# Tuning a minibinder against a bacterial DUF4258 protein

The target is a bacterial DUF4258 domain-containing protein, and the sequence here may be just one domain of it.

Target sequence: MPLEIEFSKHSLLKIDILKSHGIEITKEKIEEIIKTPDKIELGYKERLIAQKVIDEIHVLRVVYESSSEKIYVVTVYPGRRLRYEKD

Its site includes a helix bearing Lys9, His10, Leu13, Lys14, Ile17, Leu18 and His21, strands bearing His58, Thr75, Tyr77, Pro78 and Arg80, and a further helical stretch with Arg83. We begin with a 71-residue minibinder that meets this surface mainly through its first two helices.

Starting binder: SPEEEYEIRILISLLKAIQELGMASEESIESFFIFAKAVGAPKAIRAGELAKRLYKNGSRDFNKAISILEQ

Computed backbone of the complex, before any changes:
């Protein structure tokens, strides 16, 4: 079944801020990252973190909660590849 | 480093926007702190910790945390 993906209000704000600084992330890109991540980690409060490379120096990290019916995007943030691809 | 300074400018813009739009919440401030930790610079981490402390104490004035980022 297709999952519905819902975004928190502050994740939408962060998308706009990142765009104004030249890191263009669409909702569609975030959905793609959740579906086909480079890796997934367990985060704080049992949230999941999907990660995927987005340019030469950055990955995008997507913090989300998953249930049988819905994915809720808590936040997104860029990270340096050198830090987050250390394996 | 140029990449670090760029990421710090994004943090500044984000915290200013949270303050100006009245969007401070436990979730938005924790989200800010997560990003500050990802940047990793000592001043980013200190600003994130201060923003959490200010919010927890009932403040919605984050100018001290912004000032740390601008140092």
């Amino acid at each position: 079944m297709p999952l519905e993906i819902e975004f928190s209000k502050h994740s939408l704000l962060k998308i706009d801020i990142l765009k104004s600084h030249g890191i263009e992330i669409t909702k569609e890109k975030i959905e793609e990252i959740i579906k086909t991540p480079d890796k997934i980690e367990l985060g704080y409060k049992e949230r999941l973190i999907a990660q995927k490379v987005i340019d030469e120096i950055h990955v995008l990290r997507v913090v989300y909660e998953s249930s049988s019916e819905k994915i809720y995007v808590v936040t997104v943030y860029p990270g340096r590849r050198l830090r987050y691809e250390k394996d | 480093s140029p990449e670090e300074e760029y990421e710090i400018r994004i943090l500044i813009s984000l915290l200013k926007a949270i303050q100006e739009l009245g969007m401070a919440s436990e979730e938005s401030i924790e989200s800010f702190f997560i990003f500050a930790k990802a940047v990793g610079a000592p001043k980013a981490i200190r600003a994130g910790e201060l923003a959490k402390r200010l919010y927890k104490n009932g403040s919605r004035d984050f100018n001290k945390a912004i000032s740390i980022l601008e140092q």

The structures and binding effects that follow are computed, so take them as plausible estimates rather than measurements. Each design mutates the incumbent, the best binder so far, and is compared with it.

## Design 1: Y6F

Is Y6F expected to enhance affinity or reduce it?

Prediction: It is expected to enhance it.

In helix 1, binder Tyr6 rests against target His21 and Ile23 and hydrogen-bonds to the His21 backbone. Phenylalanine gives up that bond, keeps the packing and also reaches target His58. Elsewhere, binder Glu3, Glu27 and Glu30 gain contacts while Lys37 loses one, so the benefit may not be local. Y6F is carried forward.

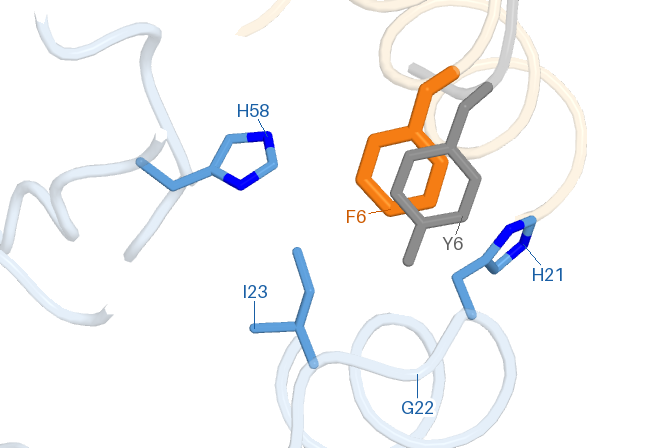
Y6F with target His21, Gly22, Ile23 and His58, showing the old side chain in gray, the new in orange and target residues in blue. Each close-up shows one of several predicted models, with close polar atoms joined by dashes; only those that persist from model to model count as bonds in the text.

## Design 2: S1D/L21K

Consider S1D/L21K for the binder. Is it worth it?

Prediction: Probably, yes. A gain in binding is predicted.

At the binder's N-terminus, Ser1 only grazes target Arg80, whereas Asp1 forms a salt bridge with it. In helix 1, Lys21 lies against target Leu13, which Leu21 hardly reaches. Either the charge pair or lysine's long hydrocarbon stem could help, and we cannot separate them. Both join the incumbent.

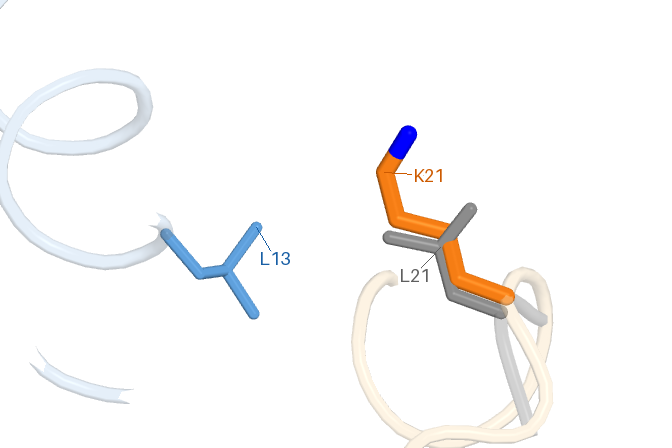
L21K with target Leu13.

## Design 3: S28Y

How does S28Y alter the interaction between binder and target?

Prediction: It leaves the modelled binding about the same.

Binder Ser28, in helix 2, touches target His10. The much larger tyrosine does likewise and finds no additional partner, which may be why its bulk buys nothing. The incumbent stays.

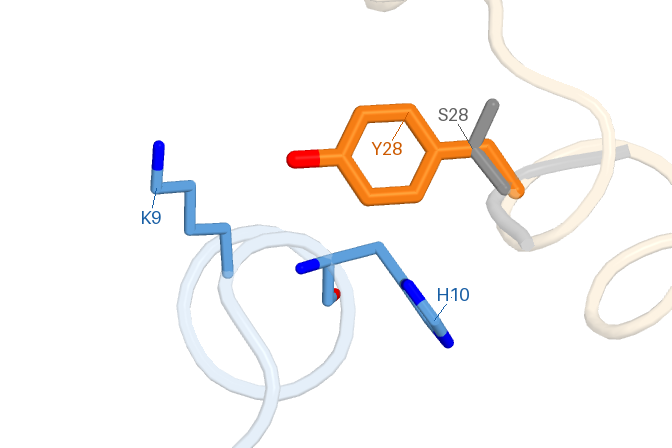
S28Y with target Lys9 and His10.

## Design 4: S31N/A38M

If S31N/A38M were built, would it beat the incumbent at binding the target?

Prediction: Probably not; it is expected to fall far short.

Both positions lie in helix 2. Binder Ser31 fits against target His10 and Thr75 and hydrogen-bonds to the Val74 backbone. Binder Ala38 meets target Tyr77, while its backbone bonds to Arg83. The mutant cannot be placed reliably on the target. Crowding by larger side chains is plausible, but either mutation could be responsible, and neither is kept.

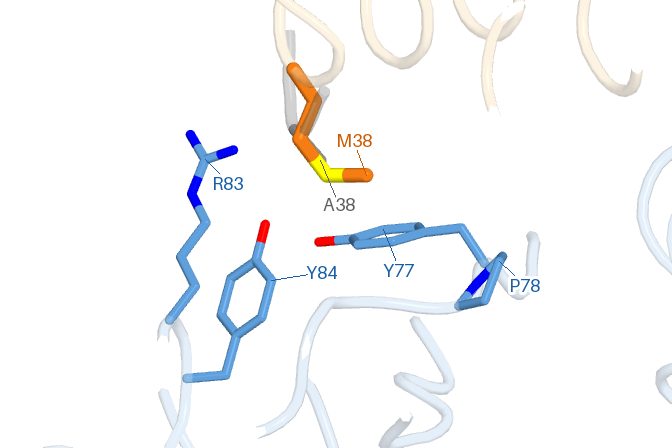
A38M with target Tyr77, Pro78, Arg83 and Tyr84.

## Design 5: I34L/K52E

Is there any binding benefit from I34L/K52E?

Prediction: Neither benefit nor harm is expected.

In helix 2, leucine trades binder Ile34's contact with target Thr75 for one with Tyr77, apparently an even exchange. Position 52, in helix 3, has no lasting target contact with either charge. We keep the incumbent.

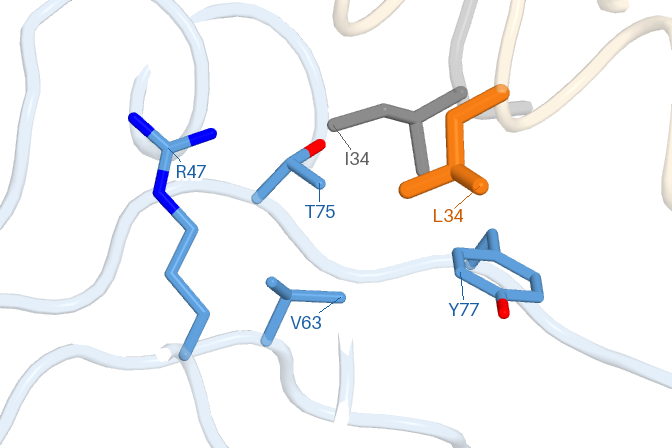
I34L with target Arg47, Val63, Thr75 and Tyr77.

## Design 6: E7W/F35L

Should we expect E7W/F35L to raise affinity or lower it?

Prediction: We should expect it to lower affinity.

In helix 1, binder Glu7 only skims the target, while Trp7 covers target Leu18, Ile23 and Pro78. In helix 2, however, Phe35 sits against target Lys14, Tyr77 and Pro78, which Leu35 scarcely reaches. Losing that ring may outweigh the new packing, though the tryptophan could carry its own cost. Both are dropped.

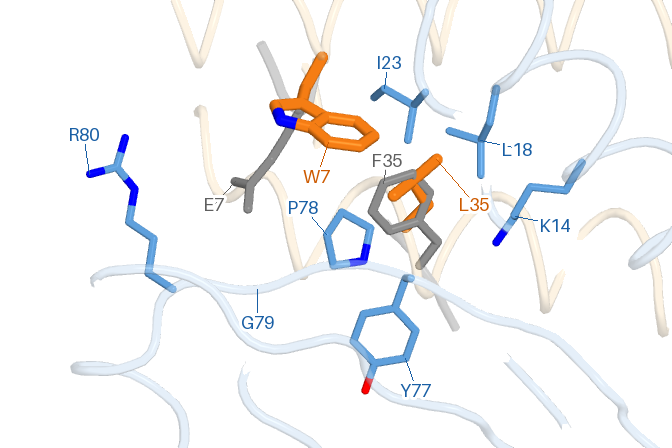
E7W/F35L with target Lys14, Leu18, Ile23, Tyr77, Pro78 and Arg80.

## Design 7: R9Y

What about R9Y? Is it worth making?

Prediction: Probably not; binding is predicted to fall sharply.

Binder Arg9, in helix 1, merely brushes target His21, yet with tyrosine no dependable bound arrangement emerges. So slight a contact does not explain the loss. Arg9 stays.

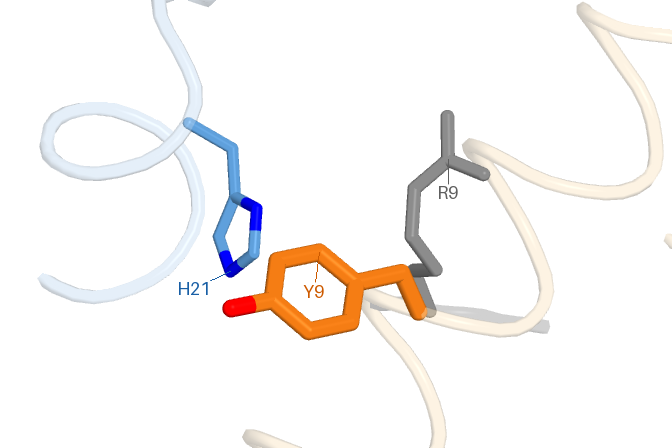
R9Y with target His21.

## Design 8: L14E

What does L14E do to the interaction with the target?

Prediction: The interaction is expected to be greatly enhanced.

Binder Leu14, in helix 1, leans on target His10 and Leu13. Glutamate lies along target His10, Lys14 and Ile17, hydrogen-bonds to His10 and forms a salt bridge with Lys14. Binder Glu27 also gains contact with target Tyr72.

A spot occupied by leucine need not be purely hydrophobic. The likely reading is that glutamate's methylene groups supply packing while its carboxylate satisfies polar neighbours that leucine cannot. This design becomes the incumbent.

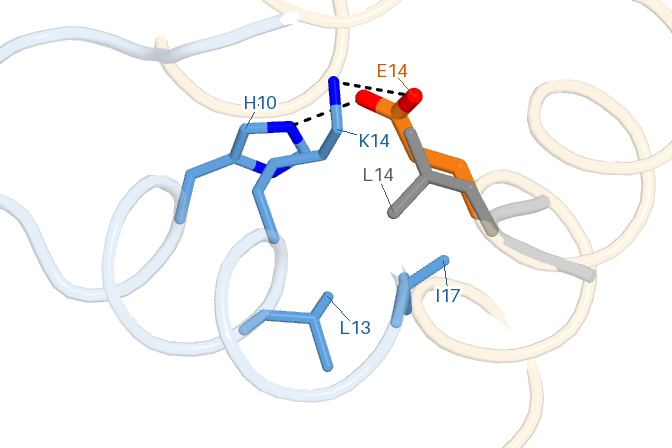
L14E with target His10, Leu13, Lys14 and Ile17.

## Design 9: F6L/D61N

Suppose we made F6L/D61N. Would it outbind the incumbent?

Prediction: Probably not; they are predicted to be even.

Binder Phe6 presses against target His21 and Ile23, whereas the smaller leucine only grazes them. Loop position 61 has no steady target contact before or after. The ring seems dispensable in this background, but neither mutation is adopted.

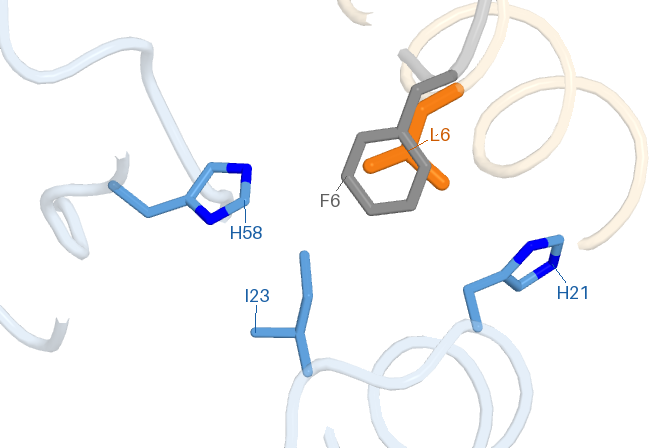
F6L with target His21, Ile23 and His58.

## Design 10: I34M

Does binding gain anything from I34M?

Prediction: No gain is predicted, and no loss.

In this incumbent, binder Ile34 makes only glancing contacts. Methionine reaches target Val63, but binder Glu30 loses its salt bridge to target Arg47, and the two effects may cancel. Ile34 remains.

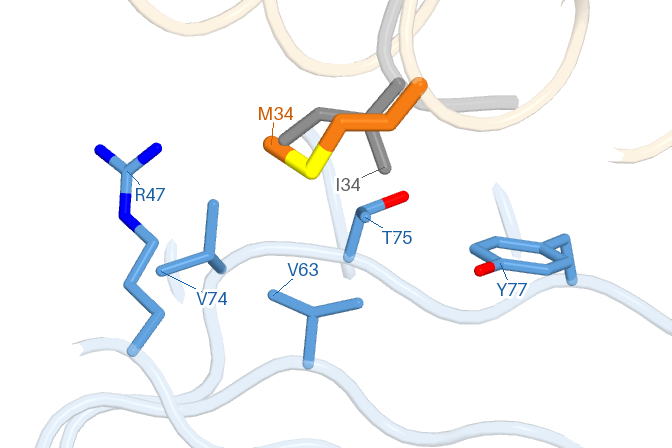
I34M with target Arg47, Val63, Val74, Thr75 and Tyr77.

## Design 11: F6Y

Is F6Y expected to strengthen binding or weaken it?

Prediction: It is expected to do neither.

Tyrosine restores the hydrogen bond to the backbone of target His21 and keeps the packing against His21 and Ile23. This reverses design 1 without a matching penalty, so phenylalanine's earlier advantage may depend on the surrounding sequence. The incumbent keeps Phe6.

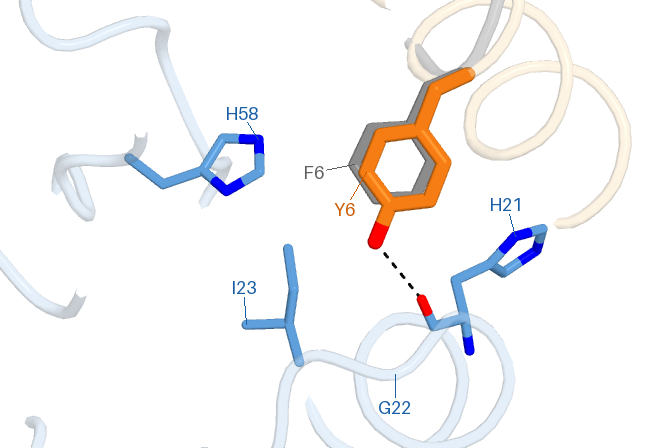
F6Y with target His21, Gly22, Ile23 and His58.

## Design 12: M23Q

Now take M23Q. Is it worthwhile?

Prediction: Not for binding; no change is expected.

From the loop between the first two helices, binder Met23 touches target Lys9 and Leu13. Glutamine retains only Lys9, while binder Glu7 gains a salt bridge to target Arg80, perhaps offsetting the loss. Met23 is retained.

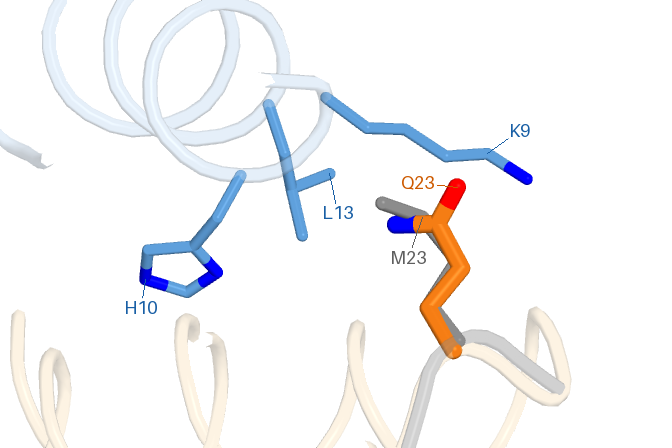
M23Q with target Lys9, His10 and Leu13.

## Design 13: E4W

How does E4W affect the binder's hold on the target?

Prediction: The computed hold is essentially unaltered.

Binder Glu4, in helix 1, hardly reaches target Arg80, and tryptophan finds no stable partner. Other contacts reshuffle: binder Asp1 loses its bridge to Arg80, for example, while binder Ile10 meets target Pro78. Position 4 appears peripheral, and the incumbent stands.

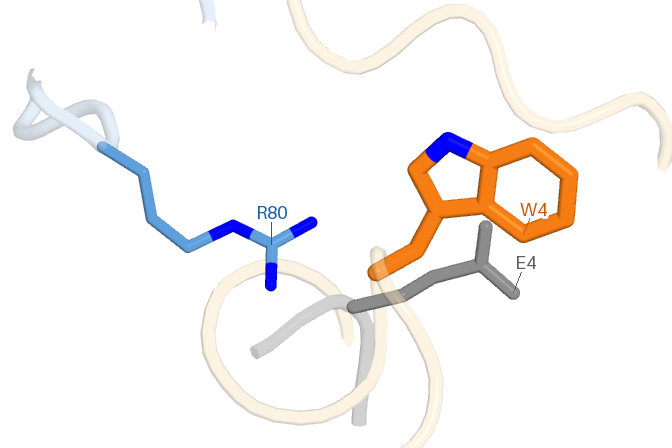
E4W with target Arg80.

## Design 14: E14L/D61N

Would E14L/D61N, once built, bind better than the incumbent?

Prediction: Probably not; it is predicted to bind far worse.

Binder Leu14 touches target His10, Leu13 and Lys14, but cannot make glutamate's hydrogen bond or salt bridge. Position 61 again has no lasting contact. Since design 8 isolates the opposite swap at position 14, the missing carboxylate is the likely cause. Both mutations are discarded.

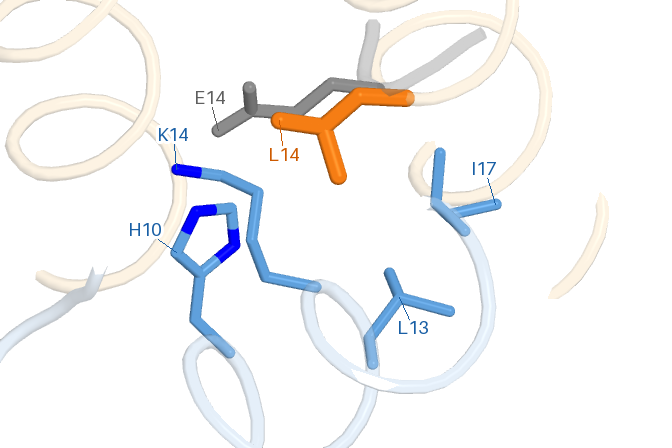
E14L with target His10, Leu13, Lys14 and Ile17.

## Design 15: E14M/S28E

Does E14M/S28E offer any binding benefit?

Prediction: None. It is a large predicted liability.

Binder Met14 keeps the packing against target Lys14 and Ile17 but loses the salt bridge and the contacts with His10. Binder Glu28 touches His10, as serine does, and adds a hydrogen bond to its backbone. We cannot divide the blame, though the result fits the idea that packing alone is a poor substitute for charge at position 14. Neither is kept.

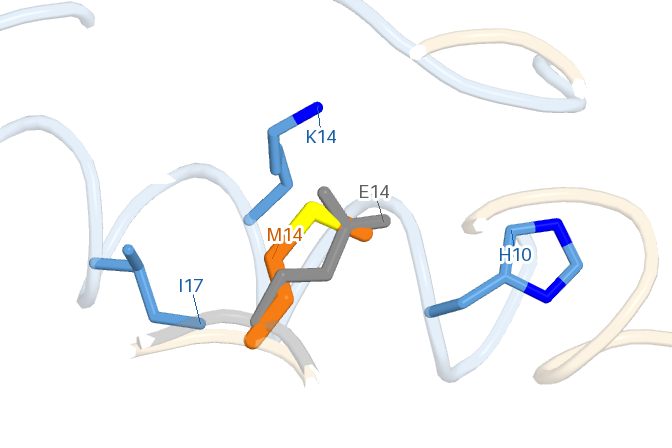
E14M with target His10, Lys14 and Ile17.

## Design 16: S13H

Do we expect S13H to increase affinity or decrease it?

Prediction: Neither is expected.

Binder Ser13, in helix 1, already touches and hydrogen-bonds to target His21. Histidine does both and also reaches target Ile17, while binder Glu7 gains a bridge to target Arg80. The contacts do not explain why these additions bring no predicted gain. Ser13 stays.

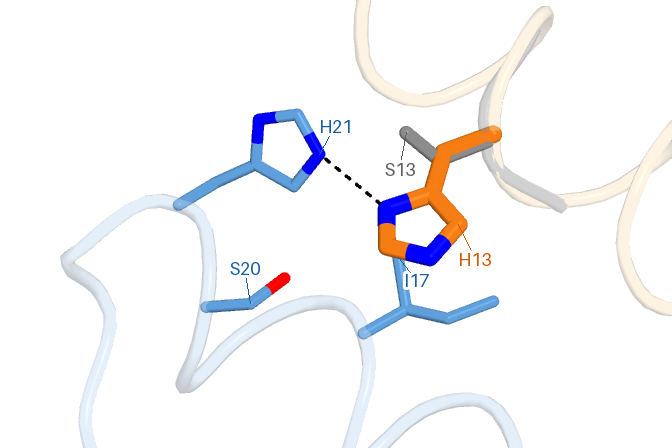
S13H with target Ile17, Ser20 and His21.

## The resulting binder

The overall best is design 8, which carries S1D/Y6F/L14E/L21K. It is predicted to bind far better than the starting binder, with a confidently modelled interface.

Final binder: DPEEEFEIRILISELKAIQEKGMASEESIESFFIFAKAVGAPKAIRAGELAKRLYKNGSRDFNKAISILEQ

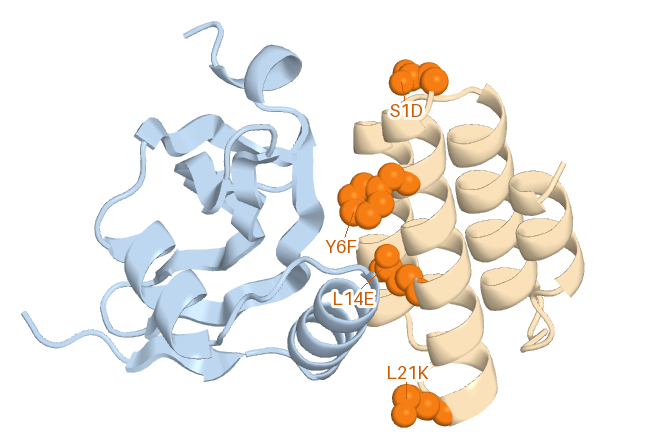
The whole final complex, with the target pale blue, the binder pale orange and side chains that differ from the start as orange spheres.

## What does this target want from a binder?

Above all, the predictions favor glutamate at binder position 14, where it can pair with target Lys14 and hydrogen-bond to His10. Along the same helix, hydrophobic Phe6, Ile10 and Ala17 meet the target stretch from Leu13 to Ile23, and serine or histidine at position 13 bonds to target His21. Binder Asp1 and Lys21 are favored as a pair, one offering an acid to target Arg80 and the other a long side chain to Leu13.

In helix 2, the predictions favor keeping small residues at 31 and 38 and an aromatic ring at 35 against target Tyr77 and Pro78, although that evidence comes from paired mutations. Binder positions 4, 23 and 34 tolerate the replacements tried, as does position 6 in the final background, and position 28 accepts tyrosine.

The predictions argue against hydrophobic replacements for binder Glu14, tyrosine in place of Arg9, and the combinations S31N/A38M and E7W/F35L. Extra bulk alone shows no predicted benefit here; the clearest modelled gain comes from matching a charge on the target while preserving the packing around it.